Scientist: The target is the cyclic nucleotide-binding domain-containing protein from Flavobacterium, perhaps only one domain of it.

Target sequence: MNEKILDIDCQSVEMLFSLEAFQKRIMIKKFEVGDYLVSQGDSFLYLPIVKSGVVRLDCTSISKDVLLDYVVAGEACMVSFSHYNIMDKLLFTAQALTKVEAWLLPKVMVEELLEKDKRFIDYIVNRLSFEFQNILQLYIGLQNDDLDKRLERYLKKYSTKLESNGIKLTHQQIATDLGVSRESISRIMSKKS

Starting binder sequence: RSKLLKLLKVFLKKAIAVAASSSQFPKLESARDDFLDAIDNGDDDVDDVIRLFQDFLQKLRFR

Structure prediction before any mutation:
Amino acid sequence: MNEKILDIDCQSVEMLFSLEAFQKRIMIKKFEVGDYLVSQGDSFLYLPIVKSGVVRLDCTSISKDVLLDYVVAGEACMVSFSHYNIMDKLLFTAQALTKVEAWLLPKVMVEELLEKDKRFIDYIVNRLSFEFQNILQLYIGLQNDDLDKRLERYLKKYSTKLESNGIKLTHQQIATDLGVSRESISRIMSKKS
Amino acid sequence: RSKLLKLLKVFLKKAIAVAASSSQFPKLESARDDFLDAIDNGDDDVDDVIRLFQDFLQKLRFR
Repeated sequence: MNEKILDIDCQSVEMLFSLEAFQKRIMIKKFEVGDYLVSQGDSFLYLPIVKSGVVRLDCTSISKDVLLDYVVAGEACMVSFSHYNIMDKLLFTAQALTKVEAWLLPKVMVEELLEKDKRFIDYIVNRLSFEFQNILQLYIGLQNDDLDKRLERYLKKYSTKLESNGIKLTHQQIATDLGVSRESISRIMSKKS
Repeated sequence: RSKLLKLLKVFLKKAIAVAASSSQFPKLESARDDFLDAIDNGDDDVDDVIRLFQDFLQKLRFR
């Protein structure tokens, strides 16, 4: 009875299964560590939805490699939508941080579902709104928050998510993601331990 | 930093466009052009973007 959540998380999975008539149009693809699900310069051909593993979303134009989000099972890589018709230059990437398996929904299918299926529309609107809030927090934090607050928010958001997927979160990785020195991270972490 | 604000505007515009095109959200559908105009013509002020996002969320809830 639990086929709705066999290979995908939560409510987004149930929505995808309820579209079973379209499953023959969805491609399942495996990505090795370092492979790009969405590359800089790509057209919107597919909407990737992660089945397993961890995908790193970056914006390369802000400050070289700025972390936007980590995407895991059940979550769509919403950066694909930014490539559709909005920016002159493709600035966002989605890269496999672990081995990743993903459903790739073709553009035509995505467009059909957005016209017809209330649940898919709700899913996409929720995902876009969630990523908006995530980017907003990043924007505000870069302008207003001290490092201690930014680190606390970062760990609350990502530590369990990454550890559940077998990724050891080093002080250097945290420092890179927050745009600060490793020594600054180590100093704050030692106070918290 | 100005590129993060542009990204915020991009995602908000796309969320509005997707929701408004569905006919499921009549209050949002009727306000779509006003939202898009406010996003495109607004100052580079994150407080305005936050206000528009909050209004968008309200219109999603009260279909």

The structures and the effects on binding discussed here all come from computation; they are plausible guesses by a structure prediction model, and nothing has been measured.

Scientist: The first variant has glutamine in place of Leu12. That leucine is in the binder's first helix and rests against the target's Phe132, an aromatic residue on a target helix. What does the substitution do?

Colleague: It is predicted to be severely damaging, so the baseline stays as it is. The model no longer places the binder with confidence, which leaves no new contacts to read. A likely reason is polarity: glutamine brings a polar group to a spot where a greasy side chain met an aromatic ring.

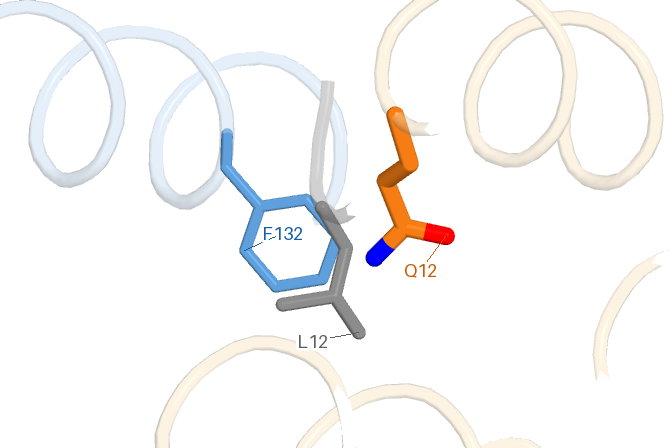
Close-up of glutamine (orange) in place of the binder's Leu12 (gray), with the target's Phe132 in blue. The close-ups each come from a single predicted structure, whose polar contacts are dashed; only those that persist from model to model count as bonds in the text.

Scientist: What about isoleucine in place of Phe53? This phenylalanine is in the binder's third helix and touches Ser129, Phe132 and Gln133, all on one target helix.

Colleague: This variant comes out behind in the prediction, and the baseline keeps its phenylalanine. Again the model gives no trustworthy placement. Isoleucine is still greasy, so lost greasiness is not the obvious culprit; the missing aromatic ring, which had the target's Phe132 as a neighbor, may be.

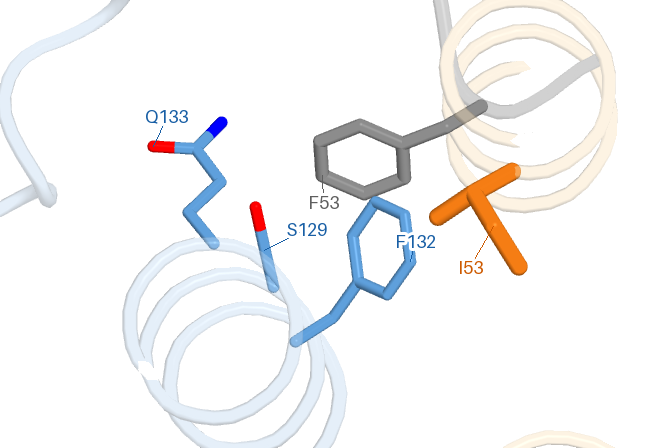
Close-up of isoleucine in place of the binder's Phe53, with the target's Ser129, Phe132 and Gln133.

Scientist: Now threonine in place of Leu7. The leucine, in the first helix, sits among the target's Leu68, Phe92 and Ile135. How does a smaller, partly polar residue fare?

Colleague: It is predicted to be harmless, neither gaining nor losing noticeably, and the baseline is unchanged. Thr7 keeps its contact with the target's Phe92 and forms a hydrogen bond to the target's Ser61, but Leu68 and Ile135 are let go. Nearby, the binder's Val10 picks up the target's Leu91 while Leu8 loses Leu136. The new hydrogen bond may roughly pay for the lost greasy contact.

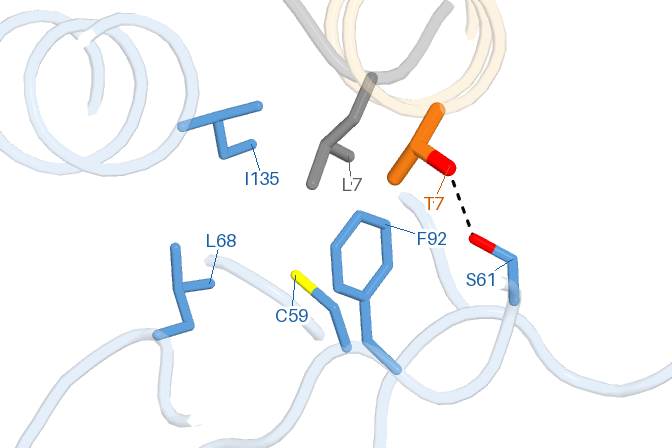
Close-up of threonine in place of the binder's Leu7, with the target's Cys59, Ser61, Leu68, Phe92 and Ile135.

Scientist: Lysine in place of Phe25 is a change in a binder loop. The phenylalanine only grazes the target's Ile121 and Asp122. Does a positive charge near that aspartate matter?

Colleague: The substitution is predicted to be harmful, and the baseline does not take it up. The binder's placement becomes uncertain, so no contact between Lys25 and Asp122 can be claimed. Phe25 makes so little contact that the loss is not explained by what it touches.

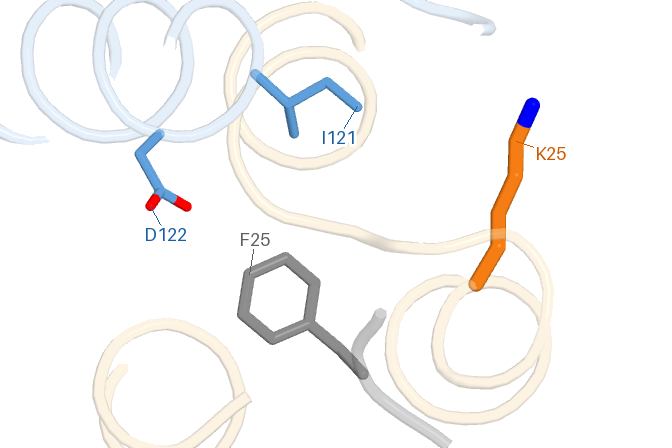
Close-up of lysine in place of the binder's Phe25, laid onto the earlier design's pose, with the target's Ile121 and Asp122.

Scientist: In the same loop, consider arginine in place of Ser22. The serine rests on the target's Ile121 and makes no other contact.

Colleague: This one is predicted to be advantageous, so the baseline now carries Arg22. The longer side chain still touches Ile121, reaches the target's Leu114 as well, and forms a hydrogen bond to the backbone of Leu114. Greater length and hydrogen-bonding ability probably account for the gain.

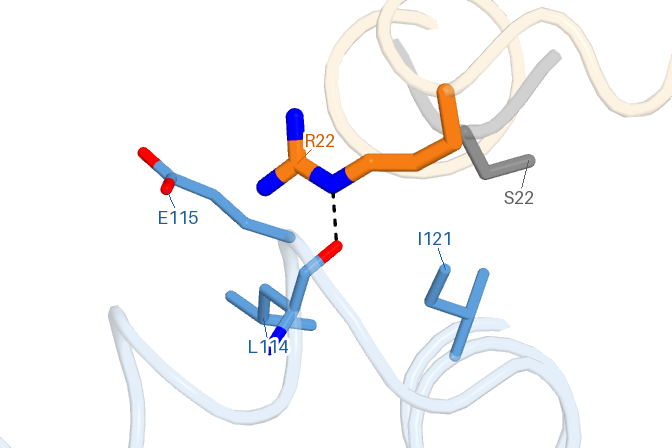
Close-up of arginine in place of the binder's Ser22, with the target's Leu114, Glu115 and Ile121.

Scientist: With Arg22 in place, take isoleucine in place of Lys3, near the start of the first helix. The lysine has only light contact with the target's Ser61 and Ile62.

Colleague: The variant comes out ahead in the prediction and becomes the new baseline, with Ile3 and Arg22 together. Ile3 settles against the target's Cys59 and Leu91. Exchanging a charged side chain for a greasy one plausibly suits these largely apolar neighbors.

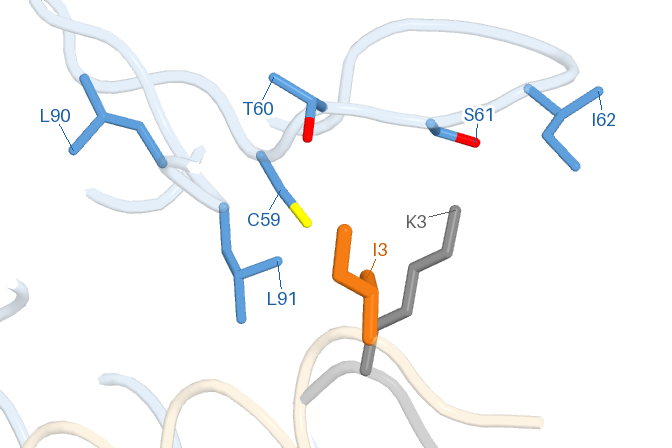
Close-up of isoleucine in place of the binder's Lys3, with the target's Cys59, Thr60, Ser61, Ile62, Leu90 and Leu91.

Scientist: Here two substitutions arrive together: methionine in place of Lys6 and histidine in place of Phe53. Lys6, in the first helix, just grazes the target's Leu91. Phe53 still lies against the target's Ser129, Phe132 and Gln133.

Colleague: The pair is predicted to be tolerated, with no real change, and the baseline stays put. Met6 meets the target's Met87 and Leu90, while His53 keeps Phe132 and Gln133 but drops Ser129. Elsewhere, the binder's Arg63 gains a salt bridge with the target's Asp122, and Leu7 loses Leu91. Histidine is aromatic, which may be why it keeps its place beside Phe132 when isoleucine does not, though Met6 could be masking a cost.

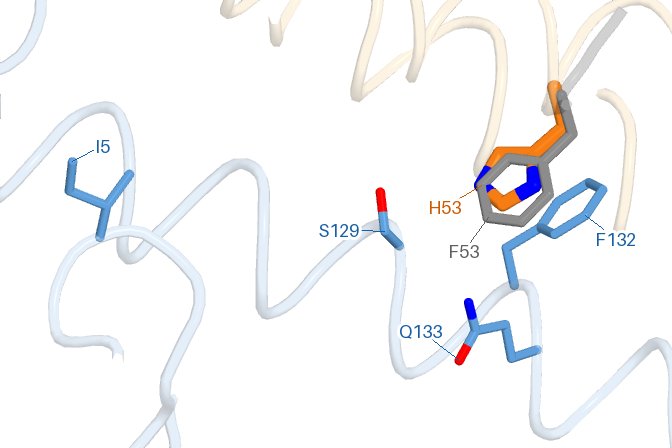
Close-up of histidine in place of the binder's Phe53, with the target's Ile5, Ser129, Phe132 and Gln133.

Scientist: Back to the first helix, with tryptophan in place of Leu12. The leucine still contacts the target's Phe132. Tryptophan is aromatic and mostly apolar, so what happens?

Colleague: It is predicted to be severely harmful, and Leu12 remains in the baseline. The model cannot settle on a placement for the binder. Polarity is a poor explanation this time; size is a better one, since tryptophan is much bulkier than leucine. Taken with the glutamine result, the site seems to need a side chain that is both greasy and modest in size.

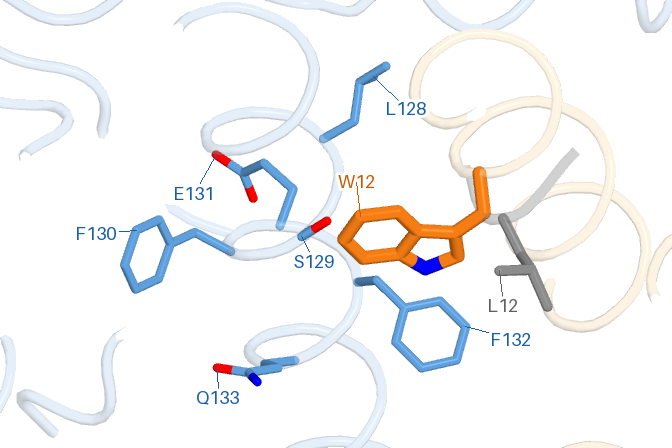
Close-up of tryptophan in place of the binder's Leu12, laid onto the earlier design's pose, with the target's Leu128, Ser129, Phe130, Glu131, Phe132 and Gln133.

Scientist: Next is valine in place of Arg22. In the baseline, this loop arginine touches the target's Leu114, Glu115 and Ile121, and its side chain hydrogen-bonds to the backbone of Leu114.

Colleague: The variant comes out far behind in the prediction, so Arg22 stays. Confidence in the binder's position is lost. Valine is short and apolar, and its side chain cannot form that hydrogen bond, which is a reasonable guess at the cause.

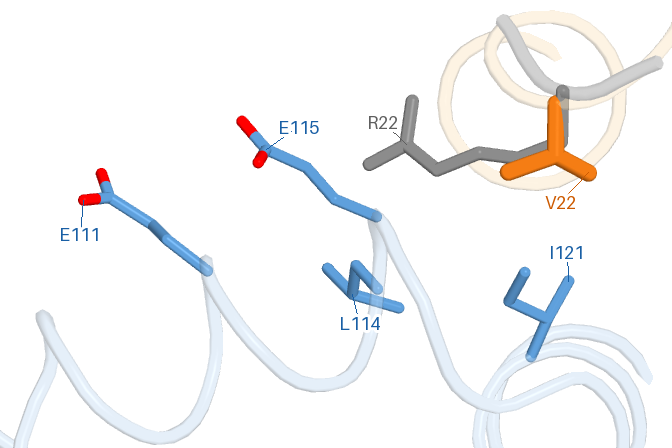
Close-up of valine in place of the binder's Arg22, laid onto the earlier design's pose, with the target's Glu111, Leu114, Glu115 and Ile121.

Scientist: Another pair: glutamine in place of Ile3 and asparagine in place of Arg63. Ile3 lies on the target's Cys59 and Leu91. Arg63, in the loop at the binder's end, sits near the target's Lys118, positive beside positive.

Colleague: Together they are predicted to be harmless, and the baseline is kept. Gln3 has only glancing contact with Cys59, Leu91 and their neighbors, and Asn63 has no lasting contact. Arg22 gains a hydrogen bond to the backbone of the target's Glu115. Weaker contact at position 3 may be offset by removing the repulsion at position 63, but the pair cannot show that.

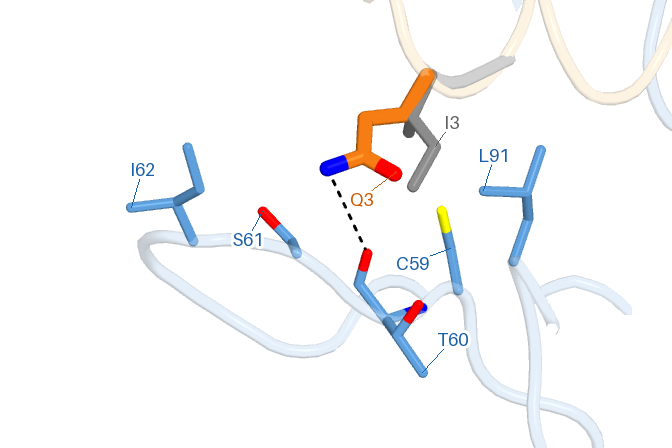
Close-up of glutamine in place of the binder's Ile3, with the target's Cys59, Thr60, Ser61, Ile62 and Leu91.

Scientist: Serine in place of Phe11 looks drastic. This first-helix phenylalanine touches the target's Ser82, Phe92, Leu128, Glu131, Phe132 and Ile135.

Colleague: Even so, it is predicted to be tolerated, about level with the baseline, which keeps Phe11. Ser11 holds on to Phe132 and forms a hydrogen bond to the target's Glu131. The binder's Val18 also gains the target's Leu128. Those polar and greasy gains may compensate for the lost ring, although so large a loss of contact might have been expected to cost more.

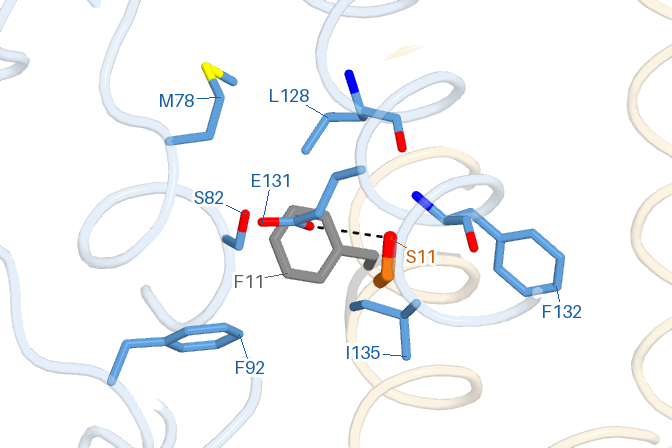
Close-up of serine in place of the binder's Phe11, with the target's Met78, Ser82, Phe92, Leu128, Glu131, Phe132 and Ile135.

Scientist: Two more first-helix changes come together: glutamine in place of Val10 and tryptophan in place of Ala19. Val10 touches the target's Ser82, His83, Ile86 and Met87. Ala19 only brushes Val125.

Colleague: The combination is predicted to be severely damaging, and neither substitution enters the baseline. Gln10 retains just a faint contact with Ser82, whereas Trp19 rests more firmly on Val125. The polar glutamine at a partly greasy site is one suspect and the bulk of tryptophan another; the pair does not tell them apart.

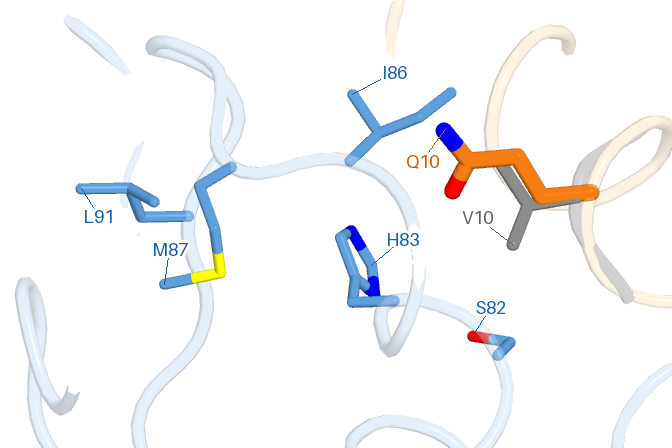
Close-up of glutamine in place of the binder's Val10, with the target's Ser82, His83, Ile86, Met87 and Leu91.

Scientist: How about valine in place of Ser2 with tyrosine in place of Lys14? Ser2 has no lasting contact. Lys14 touches the target's Phe81, Ser82, Ile86 and Leu128, and hydrogen-bonds to the backbone of Tyr84.

Colleague: This variant falls far behind in the prediction, and the baseline retains both residues. No reliable placement remains. Losing lysine's charge and hydrogen bond at position 14 is a possible cause, but a share from Val2 cannot be excluded.

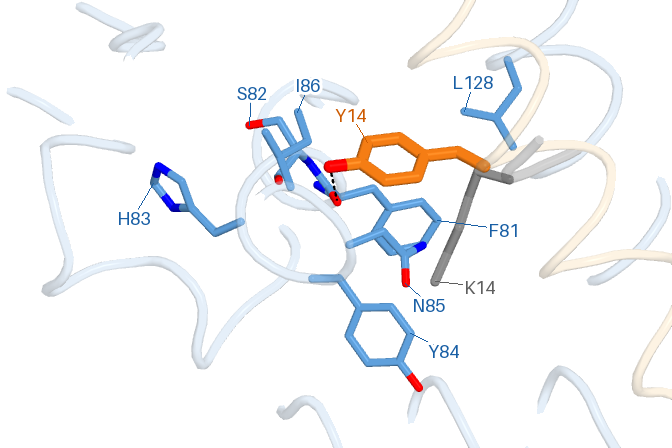
Close-up of tyrosine in place of the binder's Lys14, with the target's Phe81, Ser82, His83, Tyr84, Asn85, Ile86 and Leu128.

Scientist: Position 22 again, now methionine in place of Arg22. The arginine's contacts are as before: Leu114, Glu115 and Ile121, plus the hydrogen bond to the backbone of Leu114. Methionine is longer than valine.

Colleague: The substitution is predicted to be severely harmful, and Arg22 stays. As with valine, the binder loses its dependable placement. The extra length does not rescue it, so the shared lack of a hydrogen-bonding side chain is the likelier problem.

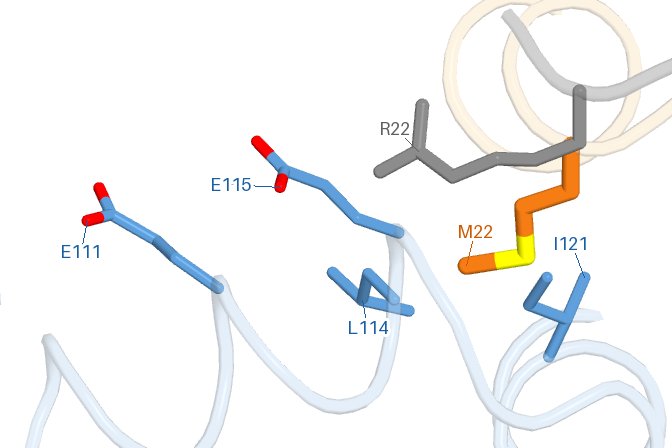
Close-up of methionine in place of the binder's Arg22, laid onto the earlier design's pose, with the target's Glu111, Leu114, Glu115 and Ile121.

Scientist: Consider methionine in place of Arg1 together with serine in place of Arg61. In the baseline, Arg1 has no lasting contact, and Arg61, in the third helix, merely grazes the target's Ile5.

Colleague: The pair is predicted to be helpful, and the baseline takes on both. Yet neither Met1 nor Ser61 makes a steady contact, and Arg22 even loses its touch on Glu115. The contacts do not explain the gain, nor can it be assigned to either substitution.

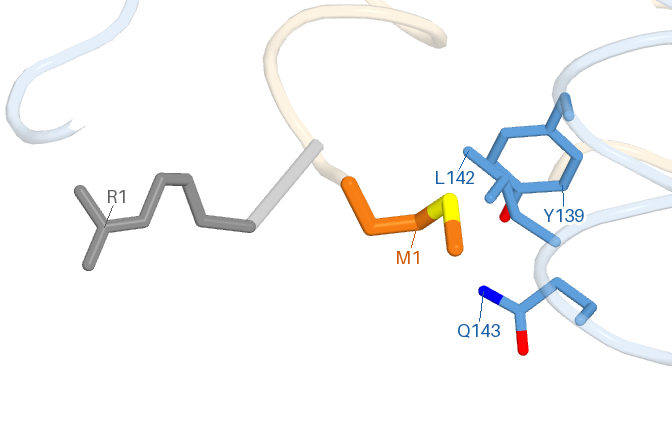
Close-up of methionine in place of the binder's Arg1, with the old binder laid onto the new pose and the target's Tyr139, Leu142 and Gln143.

Scientist: Which design is best overall?

Colleague: The last baseline, with Met1, Ile3, Arg22 and Ser61. It is predicted to be far ahead of the starting binder, and its modelled interface is confident.

Final binder sequence: MSILLKLLKVFLKKAIAVAASRSQFPKLESARDDFLDAIDNGDDDVDDVIRLFQDFLQKLSFR

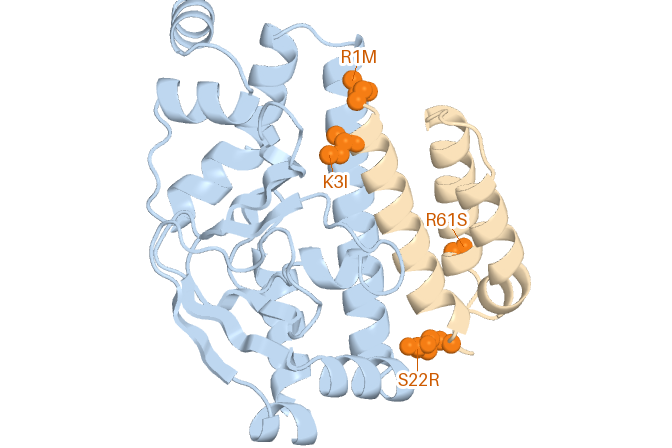
The whole final complex, with the target in pale blue, the binder in pale orange, and the side chains that differ from the start as orange spheres.

Scientist: So what does this target want from a binder?

Colleague: The predictions favor a greasy first helix. Its Leu4, Leu7, Leu8, Phe11 and Leu12 line up along the target's Phe132, Ile135, Leu138 and Tyr139. Leu12 is the strictest: both a polar and a very bulky replacement fail there. Leu7 and Phe11 are more forgiving, since small residues that can hydrogen-bond are tolerated.

Scientist: And the rest?

Colleague: At position 3, greasy isoleucine is favored over lysine beside Cys59 and Leu91, though glutamine is tolerated when paired with Asn63. Keeping Val10 and Lys14 looks prudent, but both were tested only in pairs. In the third helix, Val49, Ile50 and Phe53 add greasy contact, and position 53 seems to prefer an aromatic ring. In the loop, position 22 favors arginine, which can hydrogen-bond to the backbone of Leu114; serine is weaker, and the apolar valine and methionine are best avoided. Phe25 is worth keeping despite its light contact. Arg63 is ambiguous, close to both Lys118, which repels it, and Asp122, which attracts it. Met1 and Ser61 are favored as a pair, for reasons the contacts leave open.